The binder covered a patch of 5-hydroxyisourate hydrolase from Alphaproteobacteria where strands bearing leucines and histidines met loops carrying charged and small polar side chains. The structures came from modelling, and every effect on binding was predicted from them rather than measured.

Target sequence: MAETSKADGGRLTTHVLDTATGKPAAGLSIALYRLDGSARTHLKTVATNADGRCDAALLAGAEFRAGEYELVFAAGDYLRGQGTKLPEPAFLDSVPIRFGMAEAVHYHVPLLISPYGYSTYRGS

Starting minibinder, 66 residues: SNNASAEEQERDMLDFIDHFRDQGKLTEKEAKEHKRKRKKMFKKEPTKEAWYAFFRYVYDFIRRKQ

Modelled complex:
């Protein structure tokens, strides 16, 4: 039986929007980890492009594996890089988001970030 | 995806509005109104700049309710 849509298997993407400026958060560092019980394995670290997205999906094709994951957004470094004065310690500095990917489908996990709050959700 | 189409940008905006409605930051009526305003203001495919300007408009609306 022919395999259709194999190329459209599981995929992980993100999009970082700076809610203080209303612009994409460009150059924001994102670390991706896989979680196995108490173990936390670093898979990659990338930075957002000019559109606040990653040039390639964080996981796609053979890299995709259902499981538990964590994205760690370096929000404080980004905000300081924008010239924002932050207290020490910053209210939001490292922003971890843990989530599960149960199926080999597209997971889009955006982050809305400002110095005083953040929000995330699964896109459609 | 690593290149956002006009369709993906539209879906992202609708998801954004729906997210804040689901969180109770927008009423059902307010969410419908923002979706209608987006349509009316951008009758055609919006530029990325216009998309982000509208995103800021919606977020500022939510903030001012606080």
């Amino acid at each position: 039986m022919a395999e259709t849509s194999k190329a459209d298997g599981g995929r992980l993407t993100t999009h970082v929007l700076d809610t203080a400026t209303g612009k994409p958060a460009a150059g924001l560092s994102i670390a991706l980890y896989r979680l196995d019980g108490s173990a936390r394995t670093h898979l990659k670290t990338v930075a957002t492009n000019a559109d606040g997205r990653c040039d390639a999906a964080l996981l796609a094709g053979a890299e995709f594996r259902a499981g538990e994951y964590e994205l760690v957004f370096a929000a404080g470094d980004y905000l300081r890089g924008q010239g924002t004065k932050l207290p020490e310690p910053a209210f939001l500095d490292s922003v971890p988001i843990r989530f599960g990917m149960a199926e080999a489908v597209h997971y889009h996990v955006p982050l809305l970030i400002s110095p005083y709050g953040y929000s995330t959700y699964r896109g459609s | 995806s690593n290149n956002a189409s006009a369709e993906e940008q539209e879906r992202d905006m609708l998801d954004f509005i729906d997210h804040f409605r689901d969180q109770g930051k927008l009423t059902e009526k307010e969410a419908k109104e923002h979706k209608r305003k987006r349509k009316k203001m951008f009758k055609k495919e919006p530029t990325k700049e216009a998309w982000y300007a509208f995103f800021r408009y919606v977020y500022d609306f939510i903030r001012r309710k606080q």

The binder faced this patch with helices 1 and 3 and its N-terminal loop. Each mutant was compared with the template, meaning the best design up to that point.

The first mutant combined D15P and K48R. Binder Asp15, in helix 1, had touched target Gly123 and hydrogen-bonded to Ser124, while binder Lys48, in helix 3, had formed a salt bridge with target Asp51. With this pair, predicted binding weakened sharply, and no reliable bound arrangement emerged. Proline probably disrupted helix 1, although the two mutations were not separated.

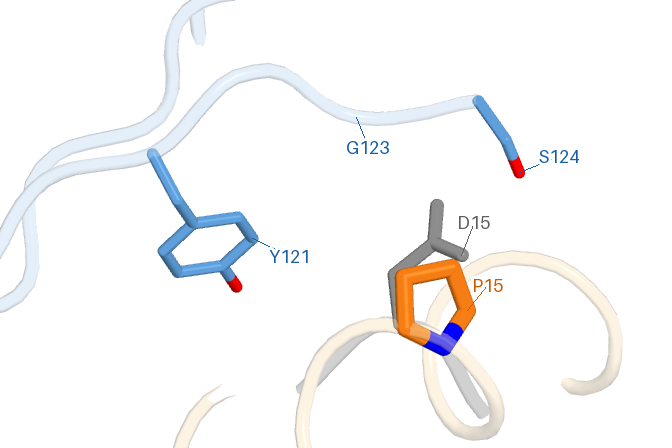
D15P laid onto the template's pose, with the old side chain in gray, the new one in orange, and target Tyr121, Gly123 and Ser124 in blue. The close-ups each come from a single predicted structure, whose polar contacts are dashed; some don't hold up in repeat predictions, and the text doesn't count them.

D12E lengthened a helix 1 acid that had formed a salt bridge with target Arg53. Predicted binding after D12E was stronger, and this mutant became the template. Glu12 kept the bridge, hydrogen-bonded to target His15 and His108, and rested against His108. The extra methylene likely brought the histidines within reach.

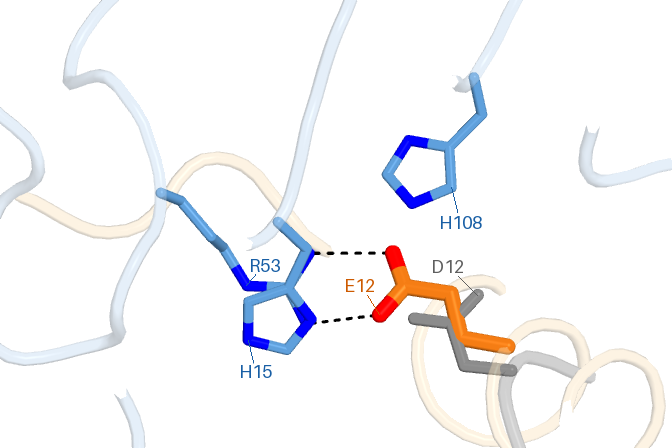
D12E with target His15, Arg53 and His108.

H19L replaced a helix 1 histidine that had hydrogen-bonded to target Ser119 and leaned on Tyr121. The computed binding verdict on H19L: worsened. Leu19 still met Tyr121, but its side chain could not bond to the serine. Binder Gln23 picked up Ser119, apparently without making up the loss, and binder Asp15 lost its packing against target Gly123 and Ser124.

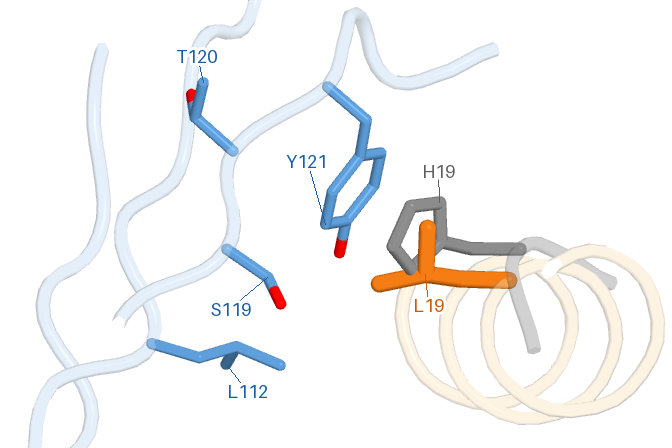
H19L with target Leu112, Ser119, Thr120 and Tyr121.

E12P and R56P came together. Binder Glu12 had engaged target His15, Arg53 and His108, and binder Arg56, in helix 3, had lain against target Gly22. Modelled binding to the target under these mutations was severely impaired, and the binder could not be placed with confidence. Proline lacks the backbone NH that a helix relies on, so either helix may have suffered, on top of losing the acid.

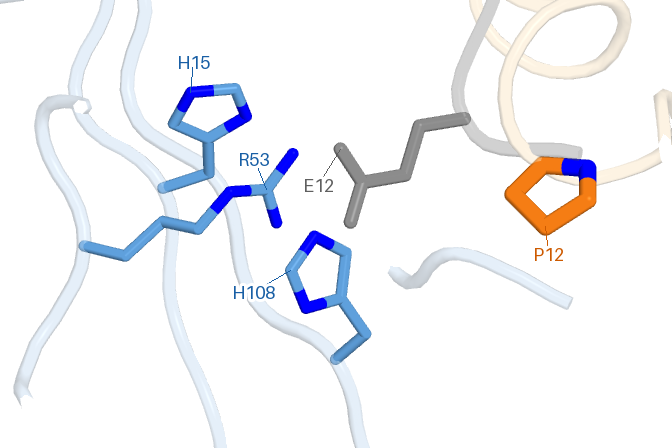
E12P laid onto the template's pose, with target His15, Arg53 and His108.

F55T removed a helix 3 ring that had covered target Leu17 and Gly22. With F55T in place, the binder was predicted to fall far short of the template. Thr55 made no lasting contact with the target, and binder Glu12 lost its bond to target His15, though binder Asn2 gained one to the backbone of target Asp55. Threonine was probably too small and polar to cover the leucine.

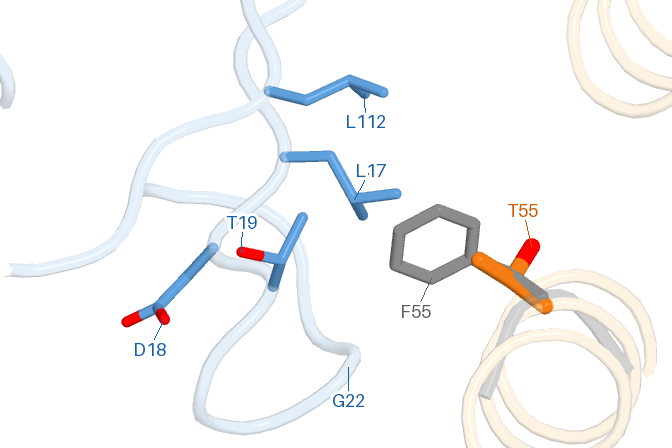
F55T with target Leu17, Thr19, Gly22 and Leu112.

Y52N changed a helix 3 tyrosine that had nestled among target His15, Leu17, Pro24 and Asp51, hydrogen-bonding to His15 and Asp51. As I read the prediction, Y52N was a loss for binding. Asn52 reached only Pro24, which suggested that polarity could not replace the ring's bulk and length. Binder Glu12 again let go of target His15, while binder Tyr59 gained a bond to the backbone of target Thr19.

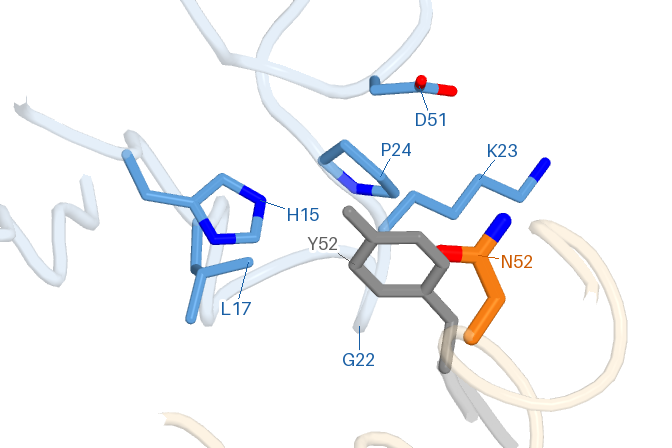
Y52N with target His15, Leu17, Pro24 and Asp51.

H19N put a smaller polar residue where the binder's histidine had met target Ser119 and Tyr121. With H19N, computed binding weakened. Asn19 stayed against Tyr121 but made no bond to Ser119. An amide can form hydrogen bonds, so the likely problem was reach or geometry.

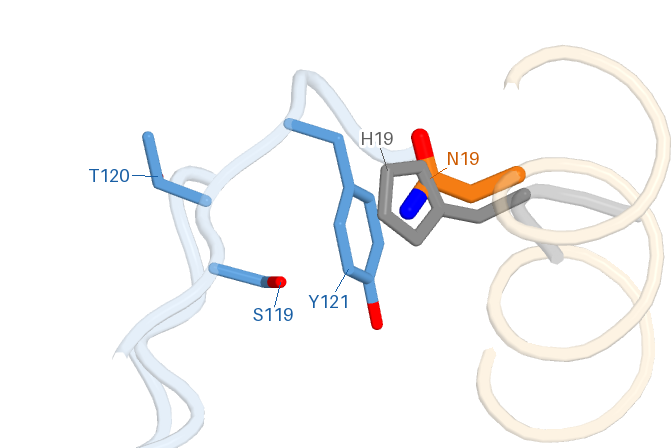
H19N with target Ser119, Thr120 and Tyr121.

Y52F removed only the hydroxyl of binder Tyr52, the hydrogen-bond partner of target His15 and Asp51. Predicted binding after Y52F was weaker. Phe52 still touched target His15, Pro24 and Asp51, but the hydrogen bonds and the Leu17 contact were gone. Taken with Y52N, this implied that the site needed both ring and hydroxyl.

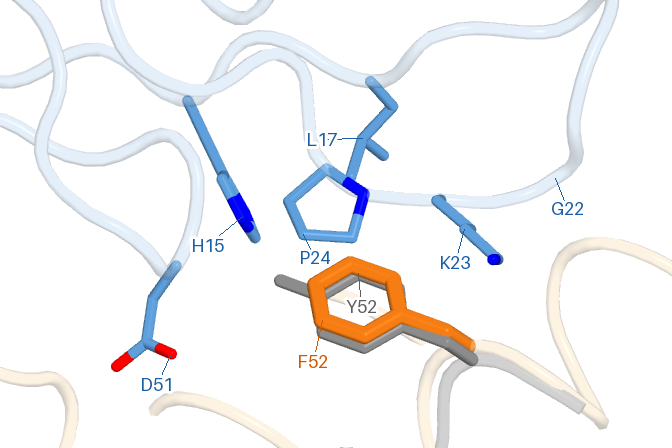
Y52F with target His15, Leu17, Pro24 and Asp51.

S5W enlarged a residue in the binder's N-terminal loop that had made no persistent target contact. The modelled binding verdict on S5W: steady, and the template was kept. Trp5 found no stable partner either, so its bulk presumably went unused. A new hydrogen bond from binder Gln9 to target Arg53 brought no evident benefit.

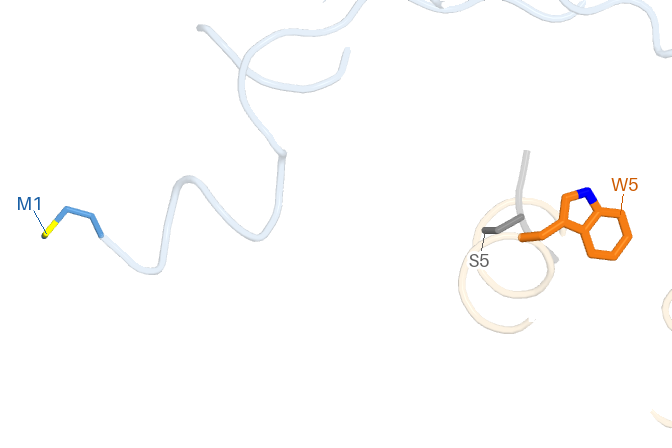
S5W with target Met1.

F16L trimmed a helix 1 residue that had sat against target Leu112. Predicted binding to the target under F16L was improved, and the mutation joined D12E in the template. Leu16 touched target Tyr121 as well as Leu112, perhaps because a branched side chain fitted there better than a flat ring. Binder Arg56 gained a bond to the backbone of target Gly22, while binder Glu12 lost its bond to target His15.

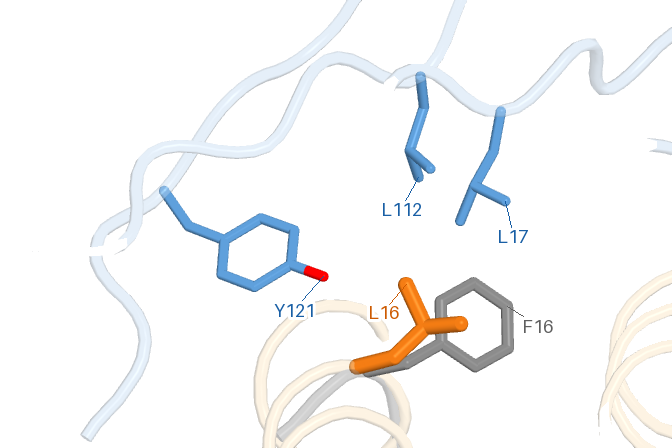
F16L with target Leu17, Leu112 and Tyr121.

N3Y and H19F altered binder Asn3, a loop residue with no regular partner, and binder His19, which had met target Ser119 and Tyr121. With both in place, the modelled binder appeared to underperform the template. Tyr3 only grazed target Asp51, and Phe19 lay against Ser119 and Tyr121 without a hydrogen bond. That missing bond fitted the other His19 mutants, though N3Y could have contributed.

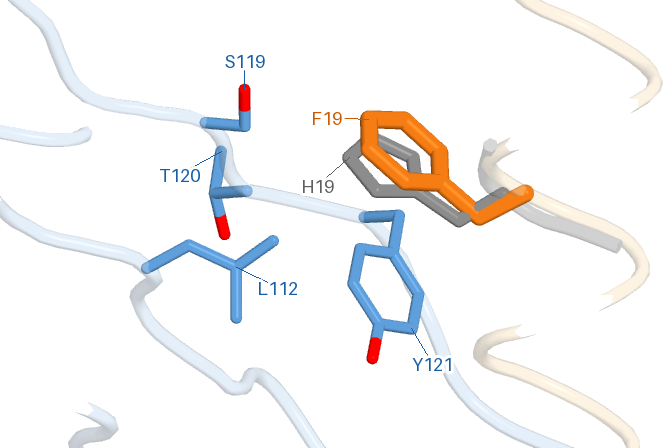
H19F with target Leu112, Ser119, Thr120 and Tyr121.

Y52F was then paired with R56G. Binder Tyr52 had bonded to target His15 and Asp51, and binder Arg56 to the backbone of target Gly22. The way I saw it, the pair was a predicted loss for binding. Phe52 again lacked the hydrogen bonds and the target Leu17 contact, and Gly56 scarcely reached Gly22. New contacts from binder Gln23, Phe55 and Tyr59 to target Ser119, Lys23 and Ala20, respectively, seemed not to compensate. Since Y52F had already hurt alone, glycine's share remained unclear.

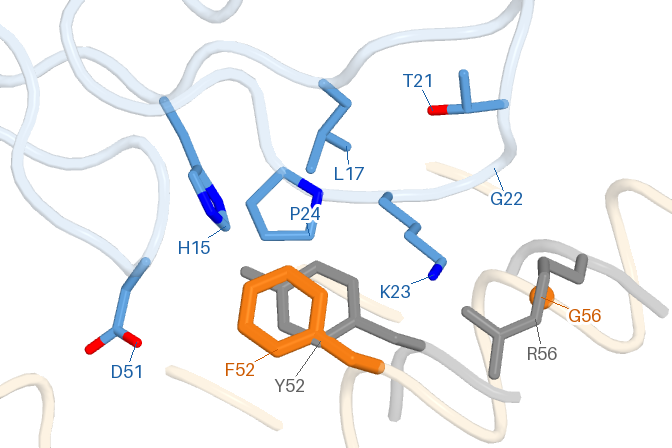
Y52F and R56G with target His15, Leu17, Gly22, Pro24 and Asp51.

E12L put a hydrophobic side chain where binder Glu12 had paired with target Arg53 and hydrogen-bonded to His108. With E12L, predicted binding weakened greatly, leaving no dependable model of the complex. Leucine suits helices well, so the loss of the carboxylate was a likelier cause than damage to the fold.

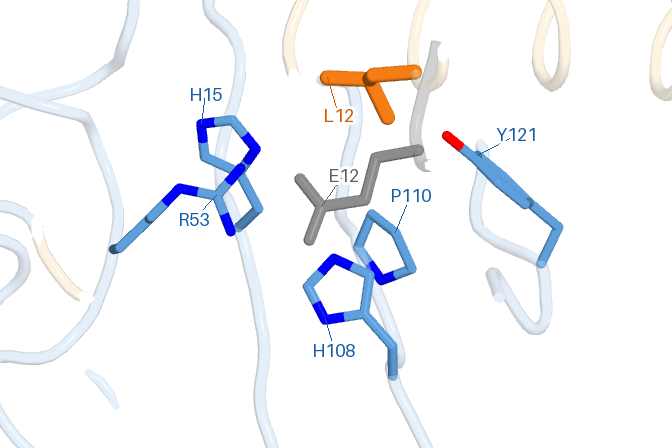
E12L with target His15, Arg53, His108, Pro110 and Tyr121.

Q9L and R11Q both lay in helix 1, where binder Gln9 had brushed target Arg53 and binder Arg11 had bonded to the backbone of target Ser124. Computed binding after the pair was about the same, and neither was carried forward. Leu9 still only brushed Arg53, and Gln11 rested on Ser124 without the bond. Both positions looked peripheral.

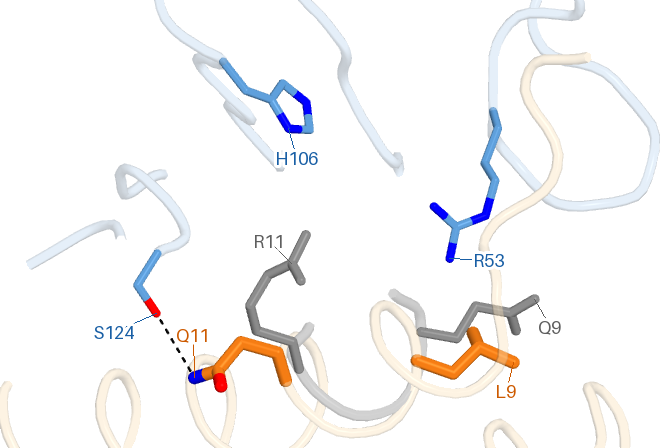
Q9L and R11Q with target Arg53, His106 and Ser124.

N2K changed a binder loop residue that had only skimmed target Arg53 in the template. The predicted binding verdict on N2K: steady, so Asn2 stayed. Lys2 lay against target Asp55, and their backbones formed a hydrogen bond. Contacts from a presumably mobile chain end may have been worth little.

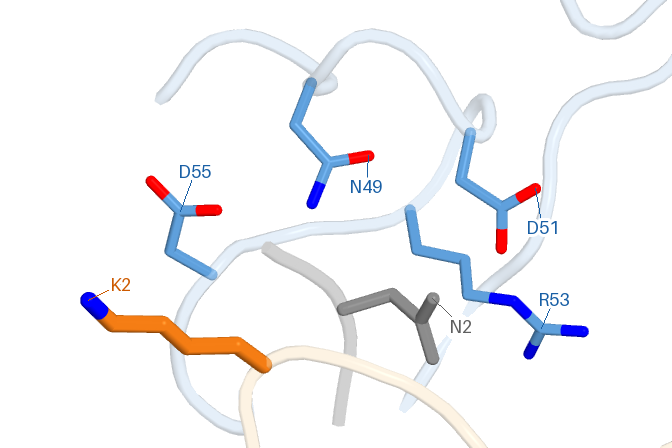
N2K with target Asn49, Asp51, Arg53 and Asp55.

A4V and Y59L came together. Binder Ala4, in the loop, had hardly reached target Arg53, and binder Tyr59, in helix 3, had rested on target Thr19. Modelled binding to the target under this pair was improved, and both entered the template. Val4 settled against Arg53, and Leu59 kept the Thr19 contact. Binder Gln23 bonded to target Ser119 and binder Arg63 to the Thr19 backbone, while binder Arg11 lost its bond to target Ser124. Closer loop packing or a better seating of helix 3 could explain the gain, but neither mutation was tested alone.

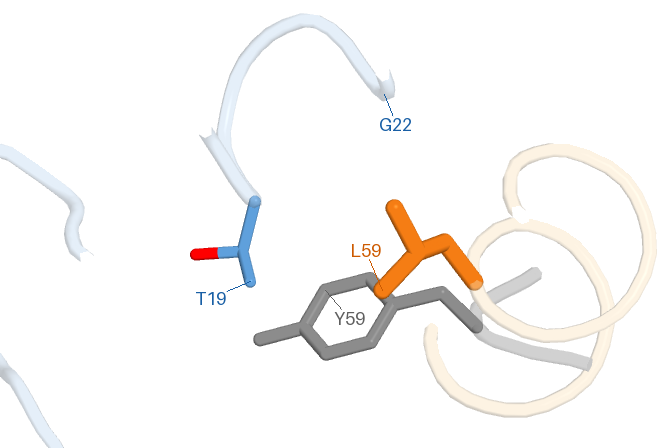
Y59L with target Thr19 and Gly22.

R11Q was next made alone, with binder Arg11 now simply lying against target Ser124. With R11Q in place, the binder was predicted to roughly match the template, which was retained. Gln11 made the same contact, suggesting that the positive charge was dispensable.

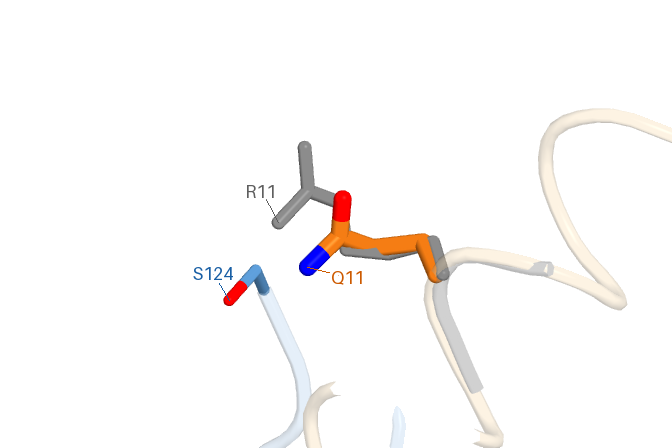
R11Q with target Ser124.

R11E and I17L reversed that charge beside target Ser124 and changed binder Ile17, a helix 1 residue with no sustained target contact. To my eye, the pair was a non-event for predicted binding, and it was not kept. Glu11 only grazed Ser124, and the new leucine found no steady partner on the target. Binder position 11 again seemed tolerant.

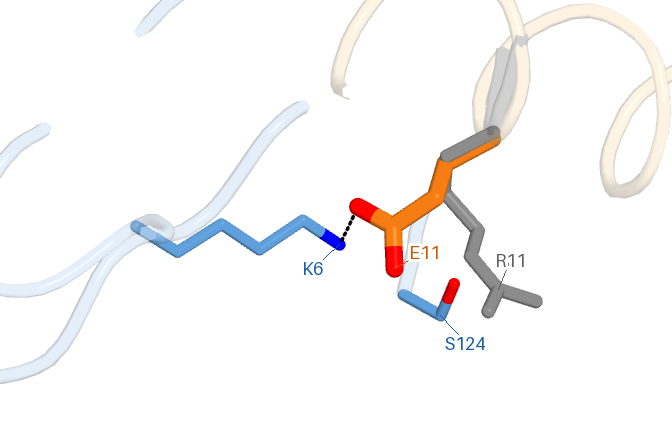
R11E with target Lys6 and Ser124.

D15E lengthened the helix 1 acid that had touched target Gly123 and Ser124 and bonded to the serine's backbone and side chain. With D15E, predicted binding held steady, and Asp15 stayed. Glu15 kept those hydrogen bonds and the Gly123 contact, and binder Arg11 regained its bond to the Ser124 backbone. This end of the target apparently accepted either length of acid.

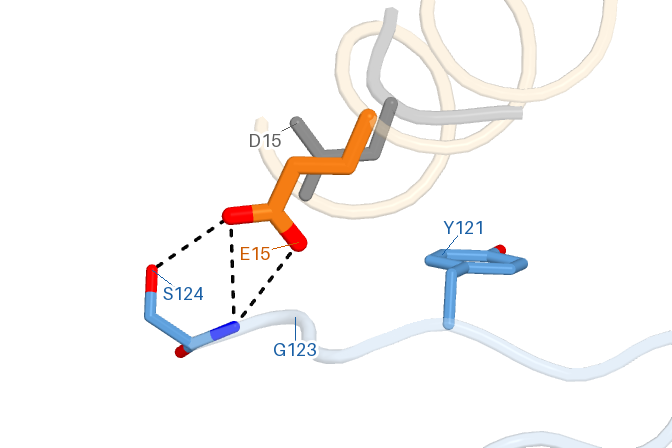
D15E with target Tyr121, Gly123 and Ser124.

The best design overall carried A4V, D12E, F16L and Y59L. It was predicted to bind far better than the start, and its interface was modelled with confidence.

Final sequence: SNNVSAEEQEREMLDLIDHFRDQGKLTEKEAKEHKRKRKKMFKKEPTKEAWYAFFRYVLDFIRRKQ

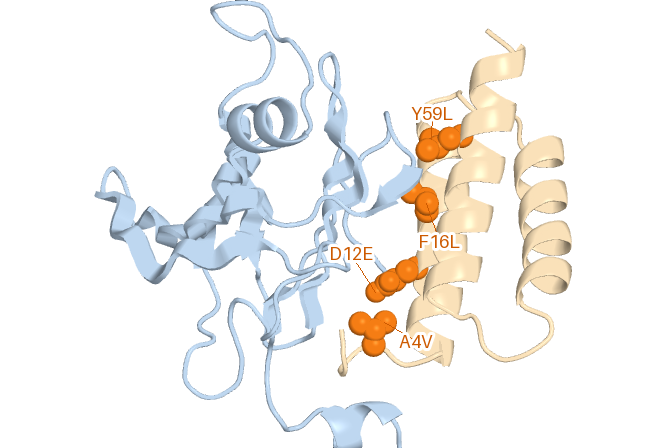
The whole final complex, with the target in pale blue, the binder in pale orange, and the side chains that differ from the start as orange spheres.

On binder helix 1, the predictions favored glutamate at position 12, charged to pair with target Arg53 and long enough to reach His108. They preferred leucine to phenylalanine at binder position 16, against target Leu112 and Tyr121. At binder position 19 they favored histidine, which hydrogen-bonded to target Ser119 where leucine, asparagine and phenylalanine did not. Either acid served at binder position 15, facing target Ser124.

On binder helix 3, they favored Tyr52, with its hydroxyl available to target His15 and Asp51, and the large hydrophobic ring of binder Phe55 over target Leu17 and Gly22. Binder Val4 and Leu59 were favored as a pair, whereas the mutations tried at binder positions 2, 5, 9, 11 and 17 made little difference. The predictions argued most strongly against a hydrophobic residue in place of Glu12, a small polar one in place of Phe55 and, judging only from double mutants, proline within the interface helices.